# Minibinder substitutions against a DUF695 domain-containing protein

The target was a DUF695 domain-containing protein from Bacteroidota.

Target sequence: MKLRTEIEPDIHKAETIFPSVLKSITDYTVFVAKNGDEGNIEYQKVVTYLSELTGKNIEEHDYMIWEYWEGDGEHRESFKIALSEPNVVSDITLPELTEIIKRIVLIEIPEYLKLDFITRNGFEWELCAYYHQFLKLNFKKYSYGIFNRQKNKDGEWYEPTIEEIVAALWNKK

Starting binder sequence: MSPEEQIEALARRLGMDIEYKEYYVGEVPGRPVSAMLRRNGERERKRFANLEAVVAALELELAAAEQ

In silico complex, binder last:
């Protein structure tokens, strides 16, 4: 199912700016390795540049602009920075919610979002994270735990079905 | 005394928080190669090139505090 533009991430922009984001954070790491940045002068220049480039409030996020080697590495961190934030969207329908949850659970990216840039870099996981953020922003009952294994009435652990996850969010607005 | 031990002692005396960074640079994993320092209550972190720079900065802070 195709989702509304205001629901989808702006992957084309992310692809367009990704090389600039990657260069900015990797150049900063090289700068710190040579000179340090005890005054944060160069760090603030990177934050300002990335804020203007992405339109995001970079400082409100905990991006690893310098220390990405302790996280997911420079490529995944650059994609996280480059990817658009989800919007608050009115009148989300049951079919739309179901599709979003399917993409998360099955890690399935529709063909119109499946750019070579995404598949070549394995960024499907970050797109799933985007949809989690979308659900968190738009559904008051969202918690990551609705996707975790659940106990049935016999005390046995099982994976929730897509229908069960949808019901956890949908039964109230 | 190791650079890490020197840093710990100096930062404790100065009331600073330390975040060690295991800079990959072809080195054995699990060994700190630099750190970020932040004085308690401050938002900004200082980013250093290496542990020697961290020790030097802490020694300067201590000397300033003793004036």
């Amino acid at each position: 199912m195709k989702l509304r533009t205001e629901i989808e991430p702006d992957i084309h922009k992310a692809e367009t700016i990704f090389p600039s984001v990657l260069k900015s954070i990797t150049d900063y790491t090289v700068f710190v390795a040579k000179n340090g940045d005890e005054g944060n002068i160069e760090y603030q220049k990177v934050v300002t540049y990335l804020s203007e480039l992405t339109g995001k409030n970079i400082e409100e996020h905990d991006y690893m602009i310098w220390e990405y080697w302790e996280g997911d590495g420079e490529h995944r961190e650059s994609f996280k920075i480059a990817l658009s934030e989800p919007n608050v969207v009115s009148d989300i329908t049951l079919p739309e919610l179901t599709e979003i949850i399917k993409r998360i659970v099955l890690i399935e990216i529709p063909e119109y979002l499946k750019l070579d840039f995404i598949t070549r870099n394995g960024f499907e996981w970050e797109l799933c994270a985007y949809y989690h953020q979308f659900l968190k922003l738009n559904f008051k009952k969202y918690s990551y735990g609705i996707f975790n294994r659940q106990k049935n009435k016999d005390g046995e652990w099982y994976e929730p079905t897509i229908e069960e996850i949808v019901a956890a969010l949908w039964n109230k607005k | 005394m190791s650079p890490e031990e020197q840093i710990e002692a100096l930062a404790r005396r100065l009331g600073m928080d330390i975040e060690y960074k295991e800079y990959y640079v072809g080195e054995v994993p699990g060994r700190p190669v630099s750190a970020m320092l932040r004085r308690n209550g401050e938002r900004e972190r200082k980013r250093f090139a290496n542990l020697e720079a961290v020790v030097a900065a802490l020694e300067l802070e201590l000397a300033a505090a003793e004036q």

All structures and binding effects described here were predicted, and none was measured.

## Trial 1: Y23M

Y23M, in a binder loop, left predicted binding about the same, so the starting design remained the baseline. The tyrosine had rested against target T29, A33 and W69 and hydrogen-bonded to the T29 backbone. Methionine kept only the W69 contact. The contacts did not explain why these losses cost so little.

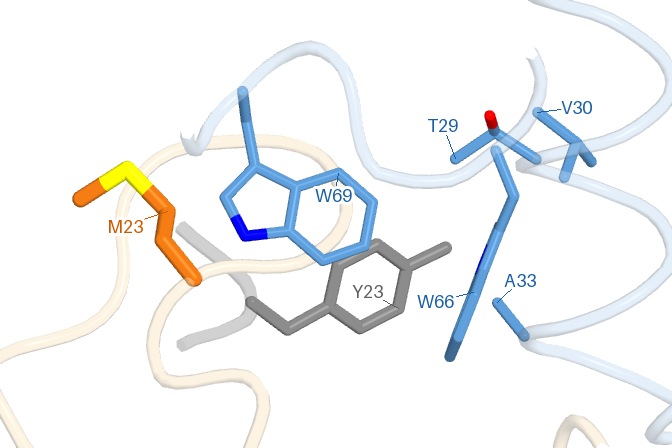
Y23M, with the old side chain in gray, the new one in orange, and target T29, V30, A33, W66 and W69 in blue. These views use one predicted model apiece and draw its polar contacts as dashes; the text goes by what most predictions agree on, which may be fewer bonds.

## Trial 2: R47V

With R47V in its third strand, the binder was predicted to bind worse, and the substitution was dropped. Arginine had lain against target Y28, Y43 and W66, hydrogen-bonded to N40, and paired backbone to backbone with D37 and E38. The variant could not be placed reliably, although valine was presumably too short to fill the same space.

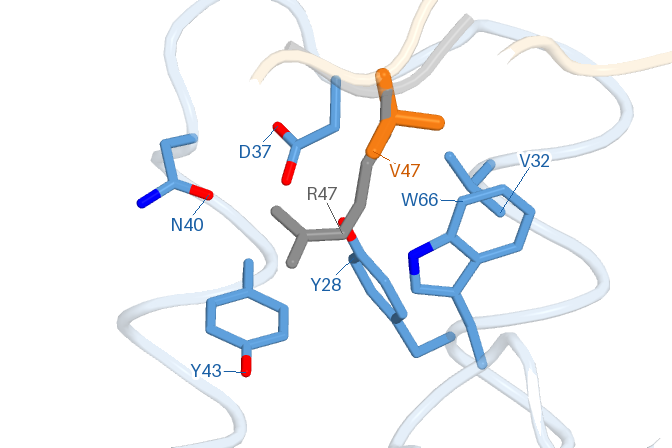
R47V among target Y28, V32, D37, N40, Y43 and W66.

## Trial 3: M36L

The second-strand variant M36L was predicted to bind better and became the baseline. Methionine had touched target W66, whereas leucine made no consistent target contact. The binder shifted, bringing its Y23 against target E70, V25 against target T29 and V28 against target A33. Binder K21 left target W66, and binder E22 lost a backbone hydrogen bond to target E70. The gain may have come from this repositioning.

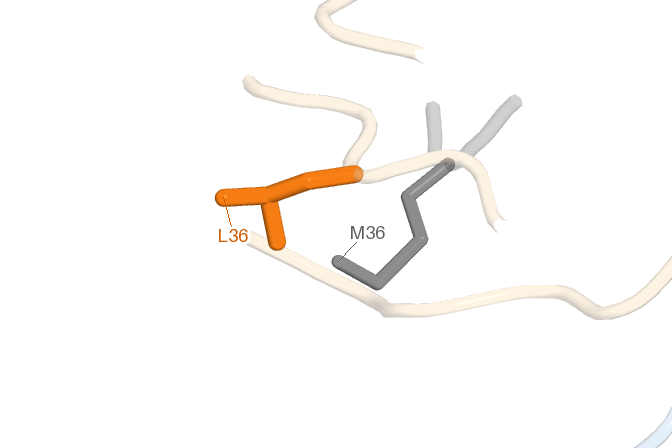
M36L, with the old binder overlaid on the new pose and no target residue near enough to draw.

## Trial 4: A49G

A49G, in the loop after the third strand, was predicted to bind far worse and was not kept. Alanine had only grazed target V32 through G36, and glycine still brushed V32, A33 and G36. Binder K21 and V28 stopped packing against target E70 and A33, respectively. Such light contacts hardly accounted for so large an effect; glycine may also have loosened the loop.

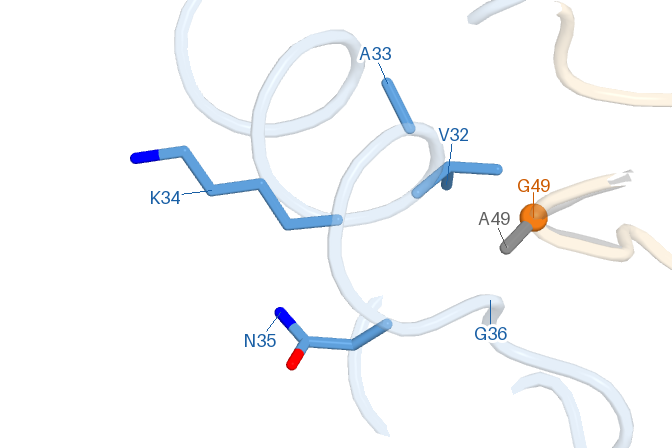
A49G beside target V32, A33, K34, N35 and G36.

## Trial 5: R47H

Predicted binding was far worse with R47H, so arginine stayed. In the baseline, this third-strand residue lay against target Y28, V32, Y43 and W66, with its hydrogen bonds to D37, E38 and N40 intact. No dependable pose emerged for the variant. A short, mostly neutral imidazole probably could not reproduce the reach of arginine or its charged tip.

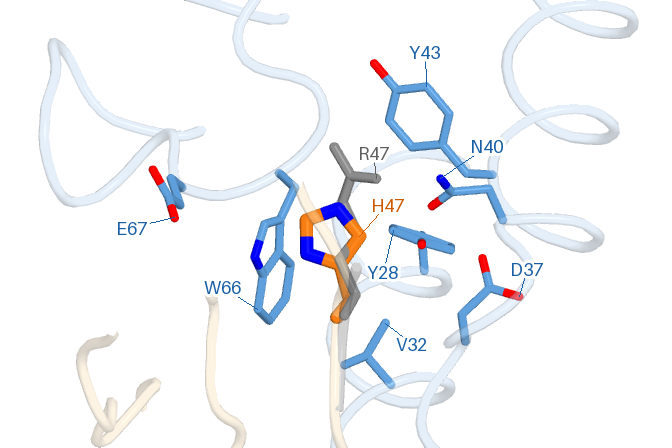
R47H with target Y28, V32, D37, N40, Y43, W66 and E67.

## Trial 6: K46R

The third-strand substitution K46R was predicted to bind worse and was set aside. Lysine had leaned on target E38, and arginine kept that contact while adding a salt bridge. Elsewhere, however, binder Y23 lost its packing with target E70, as did binder R47 with target V32. Those losses may have outweighed the new charge pair.

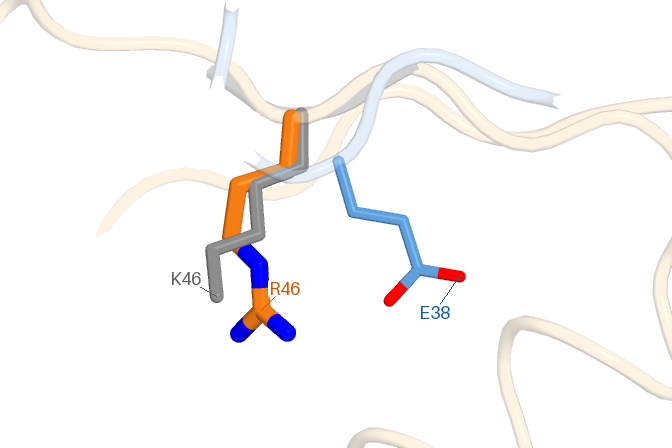
K46R next to target E38.

## Trial 7: S34I

S34I, in the second strand, gave a design predicted to bind worse, leaving the baseline unchanged. Serine had touched target W66 and hydrogen-bonded to target E67. Isoleucine contacted both but had no hydroxyl to offer. Beside a carboxylate, a small hydrogen-bond donor seemed more useful than extra hydrophobic surface.

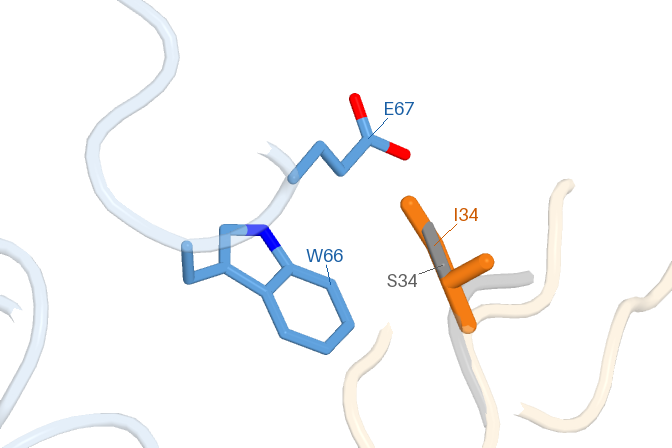
S34I with target W66 and E67.

## Trial 8: V25S

The loop variant V25S was predicted to bind worse, and valine was retained. Valine had sat against target T29, while serine found no lasting partner. Binder Y23 traded target E70 for T29, and binder V28 and P32 both left target A33. New contacts from binder K21 to target W66 and from binder E22 to target W69 apparently did not compensate. The nonpolar valine probably helped seat the loop on the target helix.

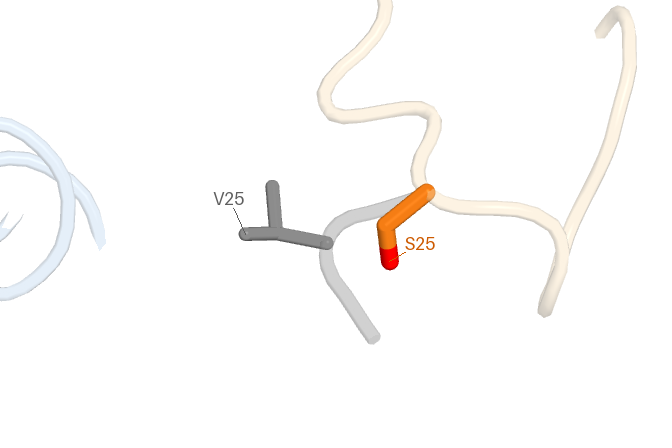
V25S, with the old binder superimposed on the new pose and no target residue within drawing range.

## Trial 9: P29N

With P29N in the same loop, the binder was predicted to bind better, and this became the baseline. Proline had skimmed target A33; asparagine had no persistent target contact. Elsewhere, binder Y23 gained a hydrogen bond to target E67, and binder L36 and R45 settled against target W66 and E67, respectively. Binder K21 lost its packing and salt bridge with target E70, and binder V28 left target A33. The benefit looked indirect, perhaps because removing the proline ring let the loop adjust.

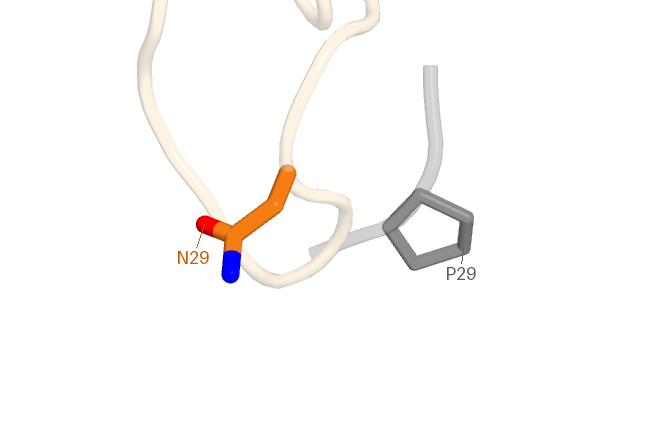
P29N, with the old binder overlaid on the new pose and no target residue close enough to show.

## Trial 10: R47W

R47W was predicted to bind far worse and was discarded. Arginine had fitted among target Y28, V32, Y43 and W66 while hydrogen-bonding to N40. The variant's pose was too uncertain to assign contacts. A broad, rigid indole may have been a poor match for a site that accommodated a slender, flexible chain.

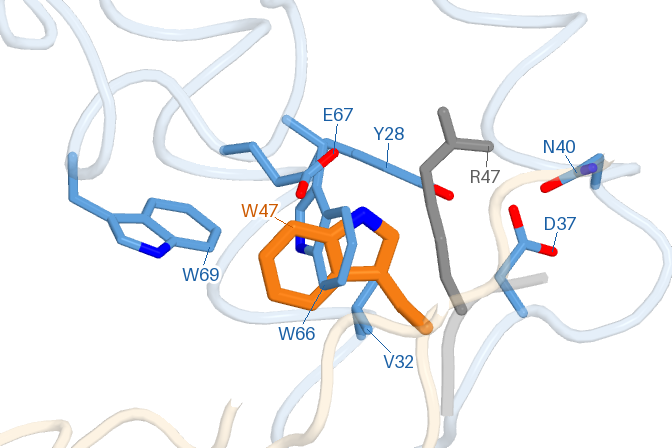
The R47W variant laid onto the earlier pose, with target Y28, V32, D37, N40, W66, E67 and W69.

## Trial 11: A49F

A49F made predicted binding far worse, so alanine remained. This loop residue had sat lightly against target V32 through G36, and with phenylalanine the binder had no reliable placement. The ring probably lacked room there. Together with the glycine result, this suggested that the position needed a side chain, but a very small one.

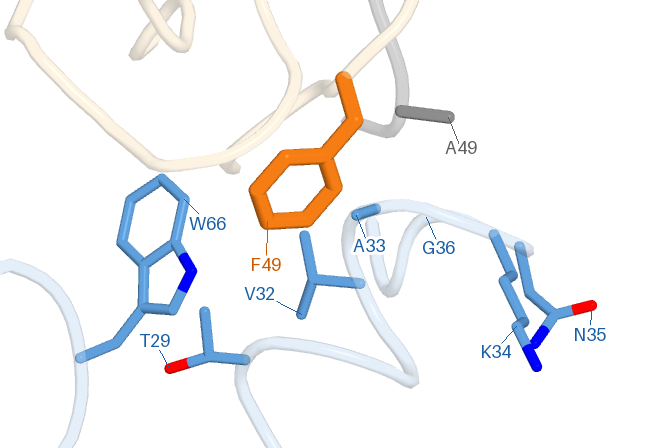
The A49F variant laid onto the earlier pose, with target T29, V32 through G36, and W66.

## Trial 12: L36E

The second-strand variant L36E was predicted to bind far worse and was not carried forward. Glutamate touched target W66 as leucine had, but binder Y23 lost its hydrogen bond and packing with target E67, and binder R45 stopped packing there too. Contacts appeared from binder S34, E44 and R47 to target W66, N40 and D37, respectively. A negative charge near target E67 was plausibly unfavorable in a way that neutral leucine and methionine were not.

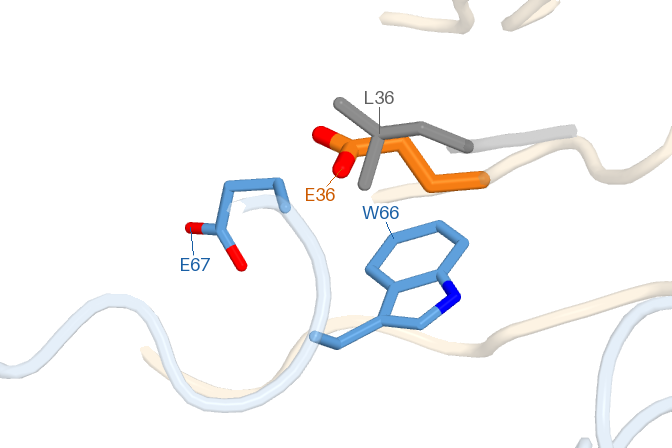
L36E near target W66 and E67.

## Trial 13: L60R

L60R, in the binder's second helix, was predicted to bind better and joined the baseline. Leucine had made no stable target contact, whereas arginine reached target E38 and formed a salt bridge. Binder K21 regained its salt bridge with target E70, and binder P32 packed against target A33 and W66. Meanwhile, binder L36 left target W66, and binder R45 lost its packing and salt bridge with target E67. A long, positive side chain appeared to suit the target's acidic loop.

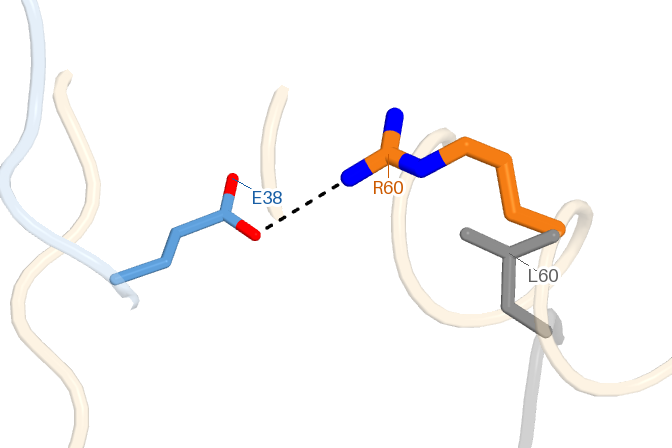
L60R with target E38.

## Trial 14: G30A

Predicted binding was worse with the loop substitution G30A, and glycine was kept. Both residues made only glancing contact with target A33, so the contacts offered no explanation. The loop may have relied on a backbone shape that glycine adopts more easily.

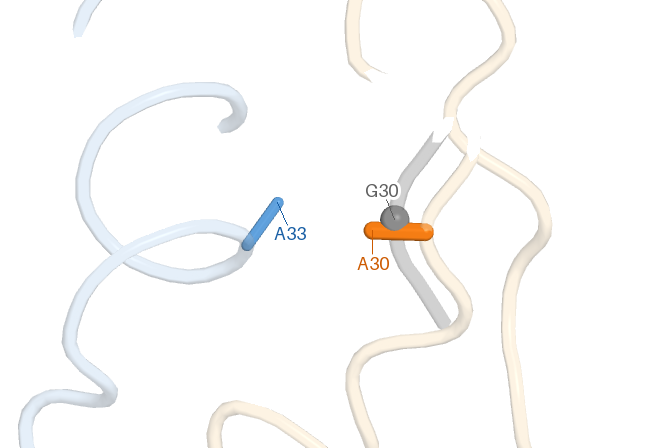
G30A beside target A33.

## Trial 15: R47I

The R47I variant was predicted to bind worse, and the baseline stood. Isoleucine preserved the backbone pairing with target D37 and E38 and lay against target Y28, V32, D37 and W66. It lost the contact with target Y43 and the hydrogen bond to N40. A branched aliphatic side chain thus seemed able to replace part of arginine's stem, but not its polar end.

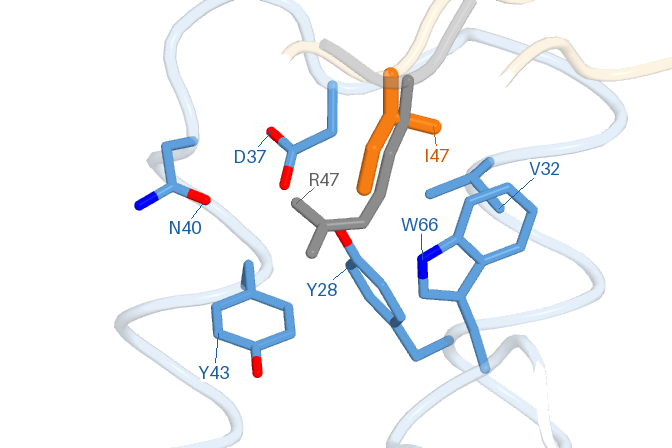
R47I among target Y28, V32, D37, N40, Y43 and W66.

## Trial 16: Y23F

Y23F produced a design predicted to bind worse, so tyrosine stayed. Phenylalanine kept the ring's contacts with target W66, E67, W69 and E70 and lost only the hydrogen bond to E67, which pointed to the hydroxyl as the useful feature. Methionine had been tolerated at this loop position, but in the starting design, where tyrosine sat differently and did not bond to target E67.

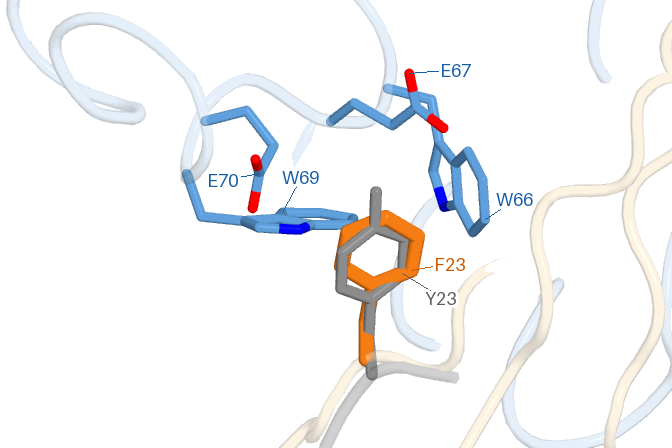
Y23F with target W66, E67, W69 and E70.

## Trial 17: R47F

With R47F, the binder was predicted to bind far worse, and the substitution was dropped. Phenylalanine retained the backbone pairing with target D37 and E38 and touched V32, Y43 and W66, but gave up target Y28 and the hydrogen bond to N40. Isoleucine had lost that bond at less cost, so shape probably mattered too: every ring tried here carried a larger penalty than valine or isoleucine.

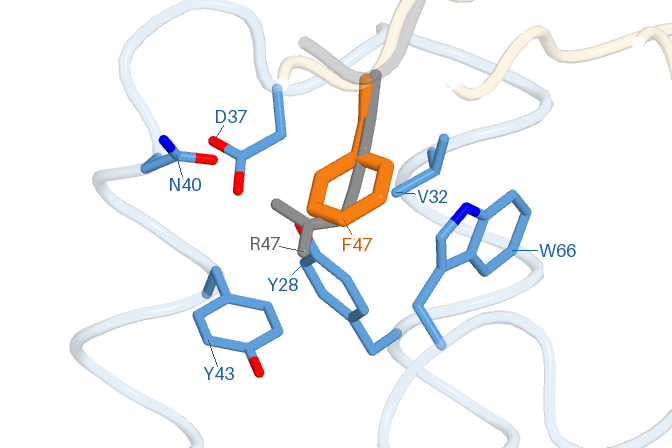
R47F with target Y28, V32, D37, N40, Y43 and W66.

## Trial 18: P32G

P32G, in the loop before the second strand, was predicted to bind far worse and was not kept. Proline had nestled against target V32, A33 and W66, while glycine merely brushed W66. Binder A49 also lost its packing with target N35. The substitution likely removed both a hydrophobic contact and a restraint on the loop.

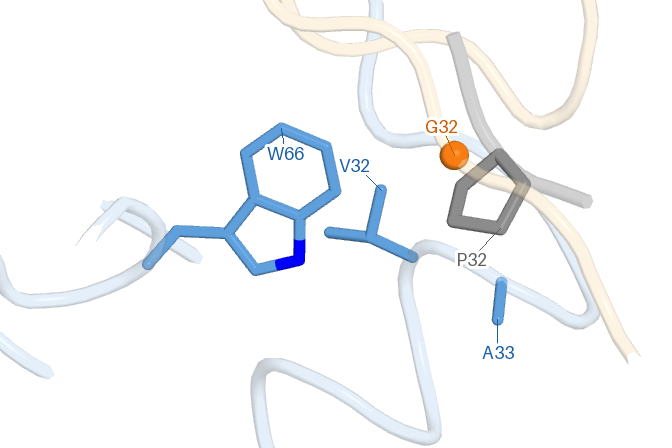
P32G near target V32, A33 and W66.

## The design with P29N/M36L/L60R

The best design carried P29N/M36L/L60R. It was predicted to bind far better than the start, and its interface was modelled with confidence.

Final binder sequence: MSPEEQIEALARRLGMDIEYKEYYVGEVNGRPVSALLRRNGERERKRFANLEAVVAALERELAAAEQ

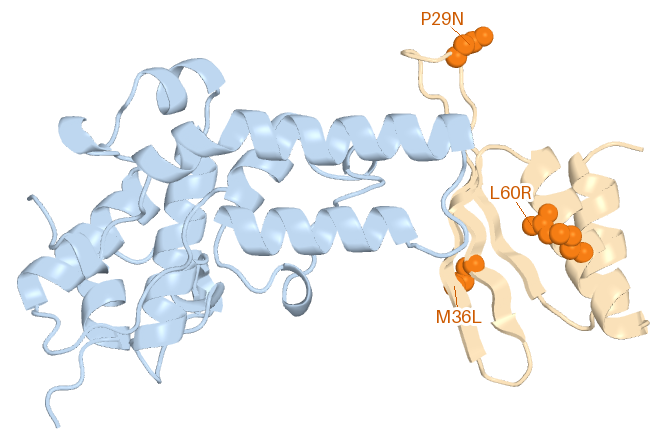
The whole final complex, with the target in pale blue, the binder in pale orange and the P29N/M36L/L60R side chains as orange spheres.

## What the predictions favored

The predictions favored an interface built around binder R47, which lay among target Y28, V32, Y43 and W66, hydrogen-bonded to N40 and paired with the backbone of D37 and E38. Along the target helix, they favored compact nonpolar binder residues: valine at 25, proline at 32 and alanine at 49.

The target's acidic residues were best met by hydroxyls and well-placed positive charges. Binder Y23 and S34 hydrogen-bonded to target E67 while touching W66, and binder R60 paired with target E38. Binder K21 paired with target E70, although it was never varied. Leucine at binder position 36, asparagine at 29 and glycine at 30 were preferred despite little direct contact, possibly for their effects on pose and loop shape.

The changes to avoid most in the binder were aromatic rings at 47, glycine at 32 or 49, bulk at 49 and a negative charge at 36. Smaller predicted penalties followed branched aliphatic residues at 47, serine at 25, alanine at 30, and loss of either hydroxyl bonded to target E67. Arginine at 46 was also disfavored, so an added salt bridge did not by itself ensure better predicted binding.